# Nanobody variants against a Pseudomonas TIR domain-containing protein

The starting design is a nanobody that sits along a strand of its target, a TIR domain-containing protein from Pseudomonas. All structures and binding effects here come from computation, not measurement.

Target sequence: MRNPARQPYLPGMATKEFIEQISAVFIFTVNYSPVLEVRMRNGDVFEEAGSWDHVSTVHKDLLRCSSLVLILPRTRLAVNPADIESLTLELAGGLPVLVVAMAADARYRVRADYEPEGAKGVYHSMGALLEALQ

Starting nanobody: DVQLVESGGGLVQAGGSLRLSCAASGFFISTASMKWGRQAPGKGREWVSDILGRTGRTYYASSVKGRFTISRDNAKNTLYLQMNNLKPEDTALYYCVKKGGYYRPDGGHVWGQGTQVTVSS

Structure prediction before any mutation:
């Protein structure tokens, strides 16, 4: 019988195989409550909700046990470098925007006007992804 | 006990439409994340669409986006897949799934038996 408990941690082989197929994870809010979204490389999507402590712990554990790279600190967006189709640096109103295109048509934008550190945050995220792609 | 029964499949000409139904029992469909999958002859199972229980957000495979719509009727405890502009490559056994979650006590995925959709050219 397979493990009946759905663990937020990675105790076994089946959990490792699930982690390897993750394309992106991030946290957003619905009515002030946090939701962790986990997008799979095939397009399937999972959600986990709860307290901020719970959701943050699951997010941390997923990053610790994976090759995901954090690129948006505010939403805790982390992407799987193996699933990146292209990286493009665009200018919007003279400010940099990093566009991360994933294989399943998902696109993420790291925008200077949304980042706490502005343009520095955009270049930091680009550097982290370029290093991980090597 | 959790049970999923699909219906609404059949033979249809290319460009036509079908609506699949999945009658759920043993749980409230409004509280669960659900999906449709399909399996074409001689091929592996393919994810088609999600509807997530907590947020109601919907997601689609790129091959069906803009043509298929997932929905649910909570009063009838029934999941739907509206399929428009059908193509021969949509031919498959379509099945609904009650998705398991990382932190839900309800266990893993529960699968329906499926309903056959055949699209003639």
């Amino acid at each position: 019988m397979r493990n009946p408990a759905r663990q937020p941690y990675l105790p076994g082989m089946a959990t490792k195989e699930f982690i390897e197929q993750i394309s992106a994870v991030f946290i957003f809010t619905v009515n002030y409550s946090p939701v962790l979204e986990v997008r799979m490389r095939n397009g399937d999507v999972f959600e986990e909700a709860g307290s901020w402590d719970h959701v943050s712990t699951v997010h941390k554990d997923l990053l610790r046990c994976s090759s995901l790279v954090l690129i948006l600190p505010r939403t805790r967006l982390a992407v799987n470098p193996a699933d990146i189709e292209s990286l493009t640096l665009e200018l919007a109103g003279g400010l940099p925007v990093l566009v991360v295109a994933m294989a399943a048509d998902a696109r993420y934008r790291v925008r200077a006007d949304y980042e706490p550190e502005g343009a520095k945050g955009v270049y930091h995220s680009m550097g982290a992804l370029l290093e991980a792609l090597q | 006990d959790v049970q999923l029964v699909e219906s609404g499949g059949g033979l249809v000409q290319a460009g036509g439409s079908l609506r699949l139904s999945c009658a759920a029992s043993g749980f409230f469909i409004s509280t669960a994340s659900m999906k449709w999958g399909r399996q074409a002859p001689g091929k592996g199972r393919e994810w088609v669409s999600d509807i997530l229980g907590r947020t109601g957000r919907t997601y689609y495979a790129s091959s069906v986006k803009g043509r298929f719509t997932i929905s649910r009727d909570n009063a009838k405890n029934t999941l739907y897949l509206q399929m428009n502009n059908l193509k021969p490559e949509d031919t498959a056994l379509y099945y609904c799934v009650k998705k398991g979650g990382y932190y839900r006590p309800d266990g893993g995925h529960v699968w329906g038996q499926g309903t056959q959709v055949t699209v003639s050219s």

Numbering is sequential along each chain and follows no antibody scheme. Binder K35 in CDR1 and K99 in CDR3 form salt bridges with target D44, while framework W47 rests on target G43 and D44. CDR2 covers target V45, E47 and A49 and reaches F28 and E37. In CDR3, Y102 meets target F18 and V38, and Y103 meets target E48 and V58.

Each mutant is built on, and compared with, the best design so far, called the reference.

## D50Y and R57A

The predicted effect of D50Y with R57A is strongly affinity-reducing. In the reference's CDR2, D50 hydrogen-bonds to the target's V45 backbone, and R57 forms a salt bridge with target E37 and rests on F28. The mutant cannot be placed reliably, and the blame cannot be divided.

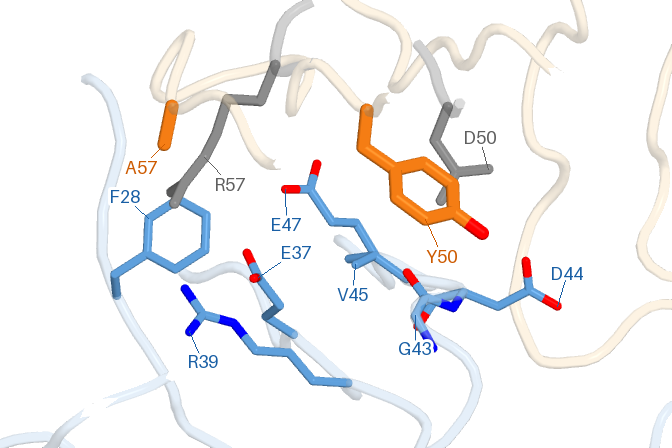
D50Y and R57A near target E37, D44 and V45, with old side chains gray, new ones orange and target residues blue. Dashes in these pictures mark polar contacts in a single prediction; some don't hold up in repeat predictions, and the text doesn't count them.

## D50G

The D50G mutant is predicted to bind far less avidly than the reference. Glycine removes a negative charge close to target D44, yet no dependable pose results. The aspartate's hydrogen bond to the target backbone may be worth more than the repulsion costs.

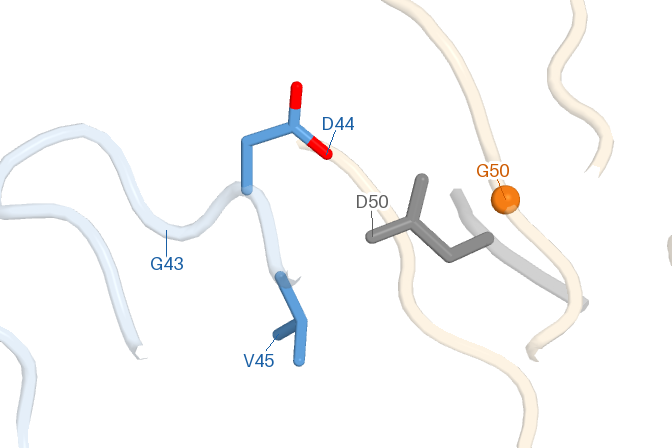
D50G beside target G43, D44 and V45.

## R57A, G101H and Y102N

Together, R57A, G101H and Y102N greatly weaken modelled binding. They remove the arginine paired with target E37 and the ring against target F18 and V38, and replace a flexible CDR3 glycine that had no steady contact. Any could matter, and the new contacts are uncertain.

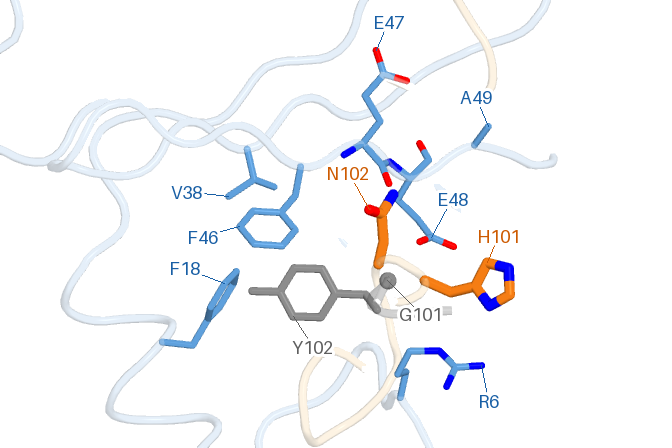
Y102N and G101H laid onto the reference pose, near target F18, V38 and F46.

## D50H and H109D

With D50H and H109D in place, the binder is expected to hold the target much more loosely. Binder H109, in CDR3, only grazes target F46. No reliable pose emerges, but the D50G result makes the loss of the hydrogen-bonding aspartate the likelier cause.

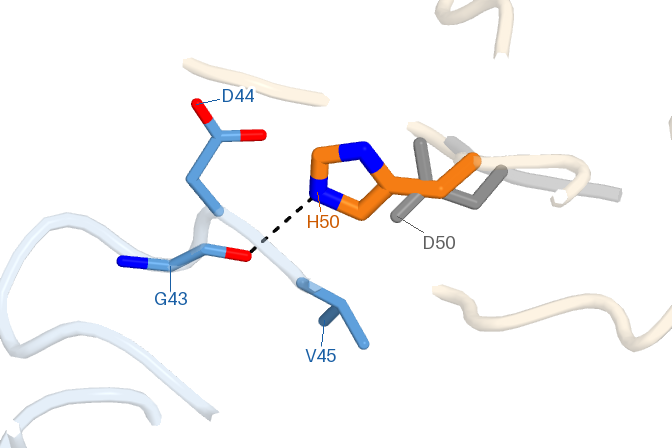
D50H beside target G43, D44 and V45.

## Y102F

Y102F is computed to be affinity-enhancing. The tyrosine lay against target F18 and V38; the phenylalanine keeps V38 and trades F18 for L36, F46, E48, V58 and L62. Without a hydroxyl to bury, the ring probably settles better into this mostly hydrophobic patch. This mutant becomes the reference.

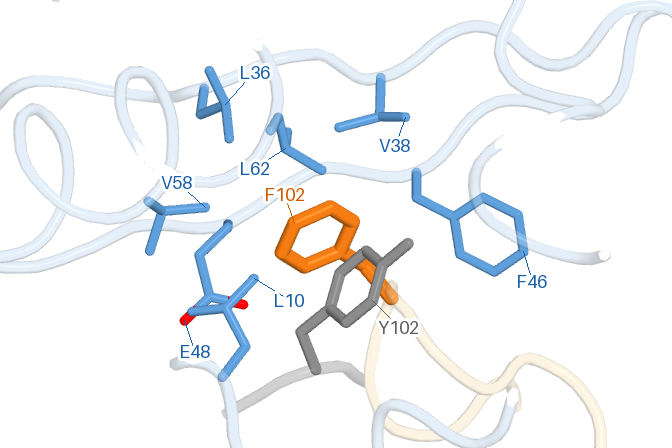
Y102F among target L36, V38, F46, V58 and L62.

## S33G and F102V

The mutant with S33G and F102V is predicted to bind about as well as the reference. Binder S33, in CDR1, only brushed target E47. V102 gives up target L36, V38 and F46 but keeps E48, V58 and L62. Its new backbone hydrogen bond to E48, and packing of binder R54 against target E47, may compensate. Neither mutation is kept.

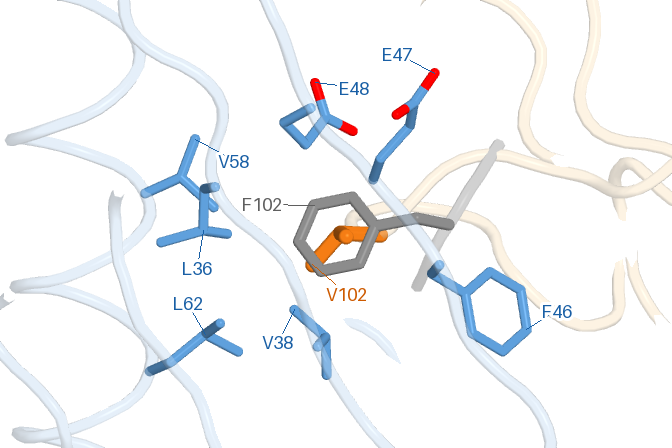
F102V near target F46, E48, V58 and L62.

## S33E, R57P and F102L

S33E, R57P and F102L sharply weaken predicted binding. With no trustworthy pose, the reasons are conjecture: E33 brings a negative charge near target E47, P57 cannot pair with target E37 and may distort CDR2, and L102 offers no aromatic ring.

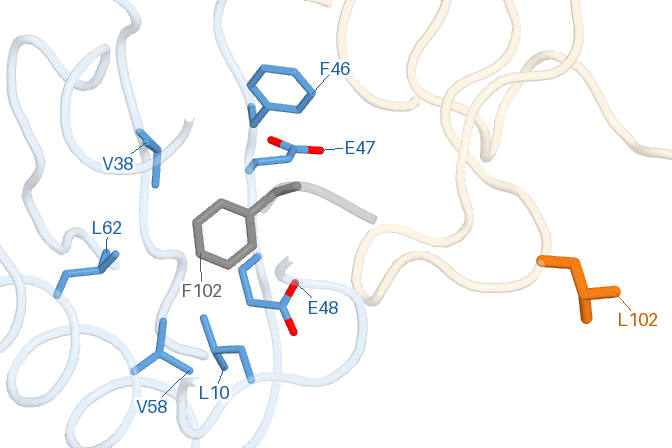
F102L laid onto the reference pose, near target V38, F46 and V58.

## L52G, Y103L and R104L

Once L52G, Y103L and R104L are introduced, the modelled hold on the target is far looser. In the reference, L52 in CDR2 covers target V45 and E47, Y103 touches target M13 and V58, and R104 also meets M13. Lost packing in either loop could be responsible, though the mutant's placement is unresolved.

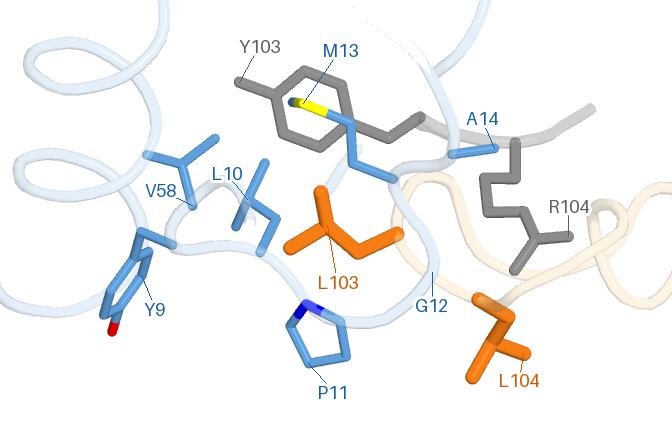
Y103L and R104L laid onto the reference pose, near target M13 and V58.

## Y103F

The prediction for Y103F is affinity-reducing. The ring leaves target M13 for Y9, L10 and E48 while keeping V58. Meanwhile binder F102 loses target E48 and V58, which suggests that the neighbouring rings compete for one surface here. The reference keeps Y103.

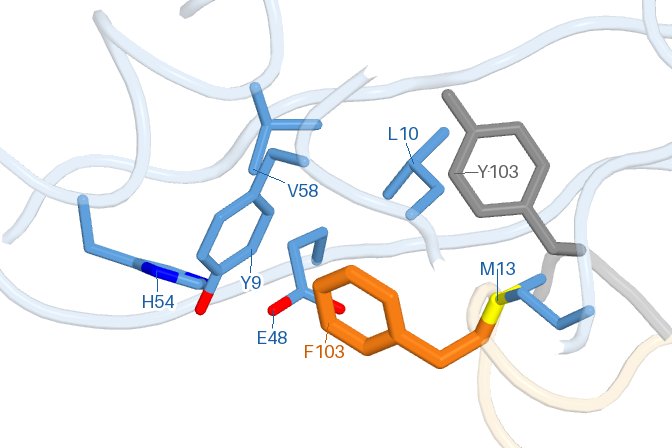
Y103F near target Y9, L10, E48 and V58, with the old binder laid onto the new pose.

## R57Q, F102Y and Y103W

The mutant with R57Q, F102Y and Y103W is expected to bind less avidly than the reference. Q57 loses the salt bridge to target E37, W103 keeps target V58 but not M13, and binder T55 loses its hydrogen bond to target E47. Y102 remains well packed but restores the hydroxyl disfavoured earlier. No single cause is isolated.

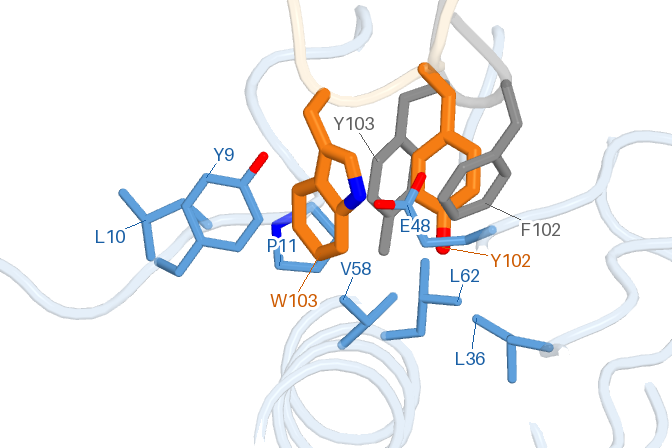
F102Y and Y103W near target E48, V58 and L62.

## K99G

K99G weakens computed binding. The lysine paired with target D44, hydrogen-bonded to the V45 backbone and lay against F46; glycine does none of this. The binder shifts, and its R54 and T55 lose hydrogen bonds to target E47. New ones, from K35 to the target's V45 backbone and from Y103 to target D61, apparently fall short.

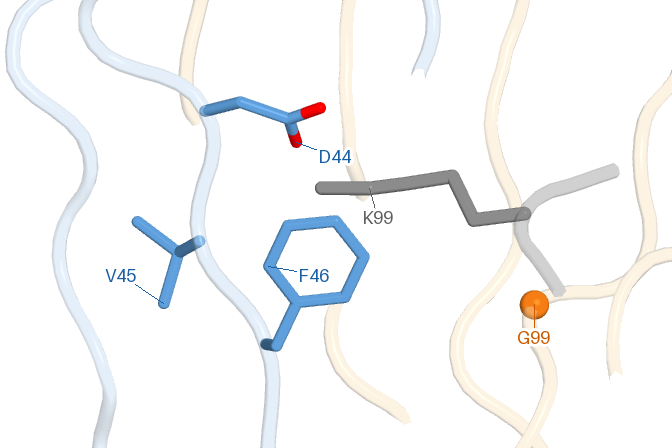
K99G beside target D44, V45 and F46.

## R54V and K99G

With R54V and K99G together, the binder is predicted to bind much more loosely. In the reference's CDR2, R54 leans on target A49 and bonds through its backbone to E47. The drop exceeds that of K99G alone and leaves no settled pose, so R54V seems costly when the lysine is absent.

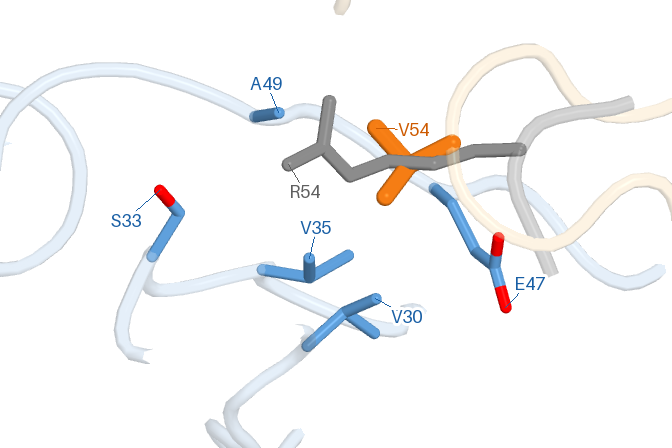
R54V near target V35, E47 and A49.

## K35Y, L52M and F102L

K35Y, L52M and F102L are modelled as strongly affinity-reducing. Tyrosine cannot replace the K35 salt bridge to target D44, and the other mutations reshape side chains facing target V45 and the hydrophobic patch. The new contacts are uncertain, as is each mutation's share.

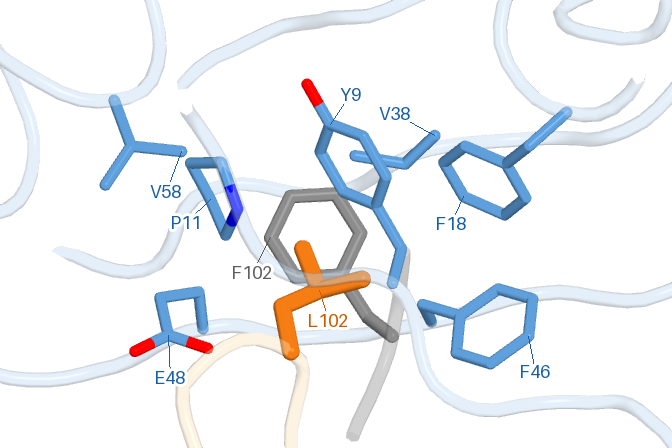
F102L near target F18, V38, F46 and V58.

## R54V and G101K

The mutant with R54V and G101K is predicted to bind more avidly than the reference. Binder G101 hardly touched target F46, whereas K101 lies along target E48 and forms a salt bridge with it. V54 loses target A49 but keeps its backbone bond to E47. The new charge pair plausibly explains the gain, although G101K is not tested alone. Both mutations enter the reference.

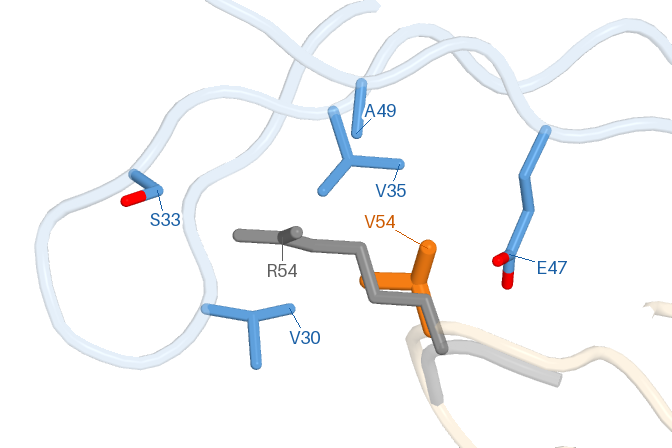
R54V near target V30, V35, E47 and A49.

## L52T and F102Y

L52T with F102Y greatly weakens predicted binding. Threonine is smaller and more polar than the leucine covering target V45 and E47, and tyrosine returns a hydroxyl to the hydrophobic patch. Both may spoil nonpolar packing, though there is no reliable pose to confirm it.

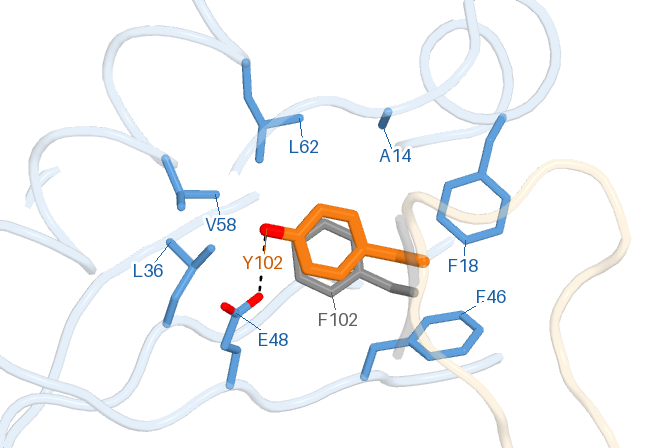
F102Y among target F18, L36, F46, V58 and L62.

## Y103F, G108V and H109D

Once Y103F, G108V and H109D are introduced, the binder is expected to bind more tightly. Residue 103 moves from target L10 and E48 to A14, V58, D61 and L62, with a backbone hydrogen bond to P11. V108 gains target G12, and residue 109 trades target F46 for M13, which binder F102 now touches too.

This closer fit to the target loop seems to outweigh losing binder Y59's hydrogen bond to target E37 and K101's salt bridge to target E48. Y103F alone was unfavourable earlier, so its value may depend on its neighbours. All three are carried forward.

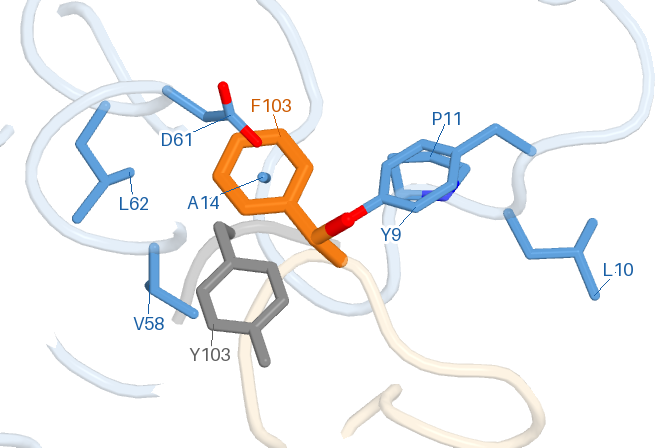
Y103F near target P11, A14, V58 and D61, with the old binder laid onto the new pose.

## G100Y

The computed effect of G100Y is affinity-reducing. This CDR3 glycine only skimmed target M13 and F46, while tyrosine packs against P11, F18 and F46. However, binder F102 and D109 lose target M13, and V108 loses target G12. The added bulk probably disturbs the fit between CDR3 and the target loop.

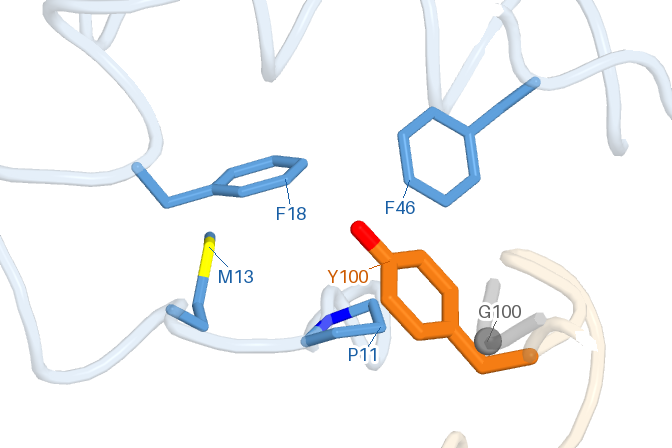
G100Y near target P11, M13, F18 and F46.

## K99G, K101P and R104S

The mutant with K99G, K101P and R104S is predicted to bind far less avidly than the reference. It removes the salt bridges from K99 to target D44 and from R104 to target E48, and puts proline where the binder backbone bonds to target M13. No dependable pose remains, but stripping positive charge opposite these acidic residues is a plausible cause.

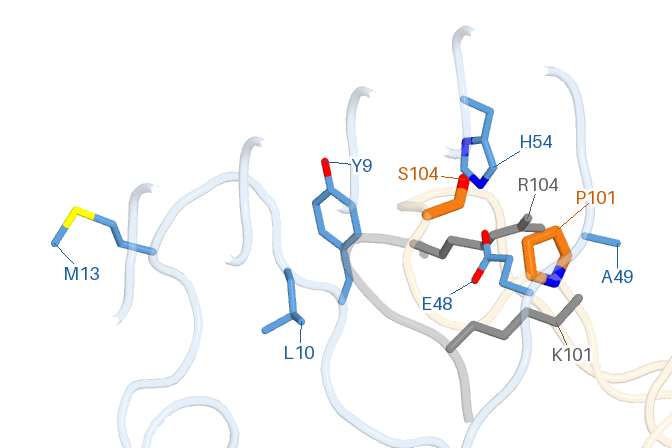
R104S and K101P near target L10, M13, E48 and H54.

## The resulting design and what the target favours

The best design carries R54V, G101K, Y102F, Y103F, G108V and H109D, and is predicted to bind far better than the start, with a confidently modelled interface.

Final nanobody: DVQLVESGGGLVQAGGSLRLSCAASGFFISTASMKWGRQAPGKGREWVSDILGVTGRTYYASSVKGRFTISRDNAKNTLYLQMNNLKPEDTALYYCVKKGKFFRPDGVDVWGQGTQVTVSS

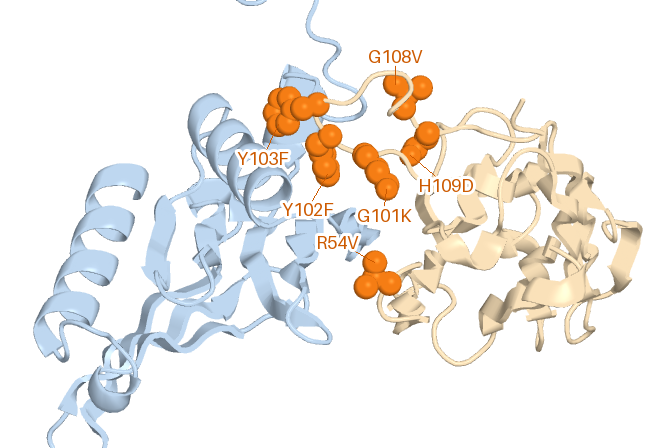
The whole final complex, with the target pale blue, the binder pale orange and side chains that differ from the start as orange spheres.

Along the target strand from D44 to E47, the predictions favour binder lysines at 35 and 99 facing D44, an aspartate at 50 bonding to the V45 backbone, and leucine at 52 and threonine at 55 against E47. Of these, only D50 and K99 are supported by single mutations.

The target's hydrophobic patch around V38, F46 and V58 favours phenylalanine over tyrosine at binder position 102, with valine tolerated alongside S33G. Positive side chains at binder positions 101 and 104 appear to suit the region around target E48. Binder F103, V108 and D109 are favoured as a set against the target loop from P11 to A14.

The predictions argue against replacing binder D50 or K99, putting a hydroxyl on the ring at 102, or placing a bulky ring at 100, where new contacts come at the expense of their neighbours.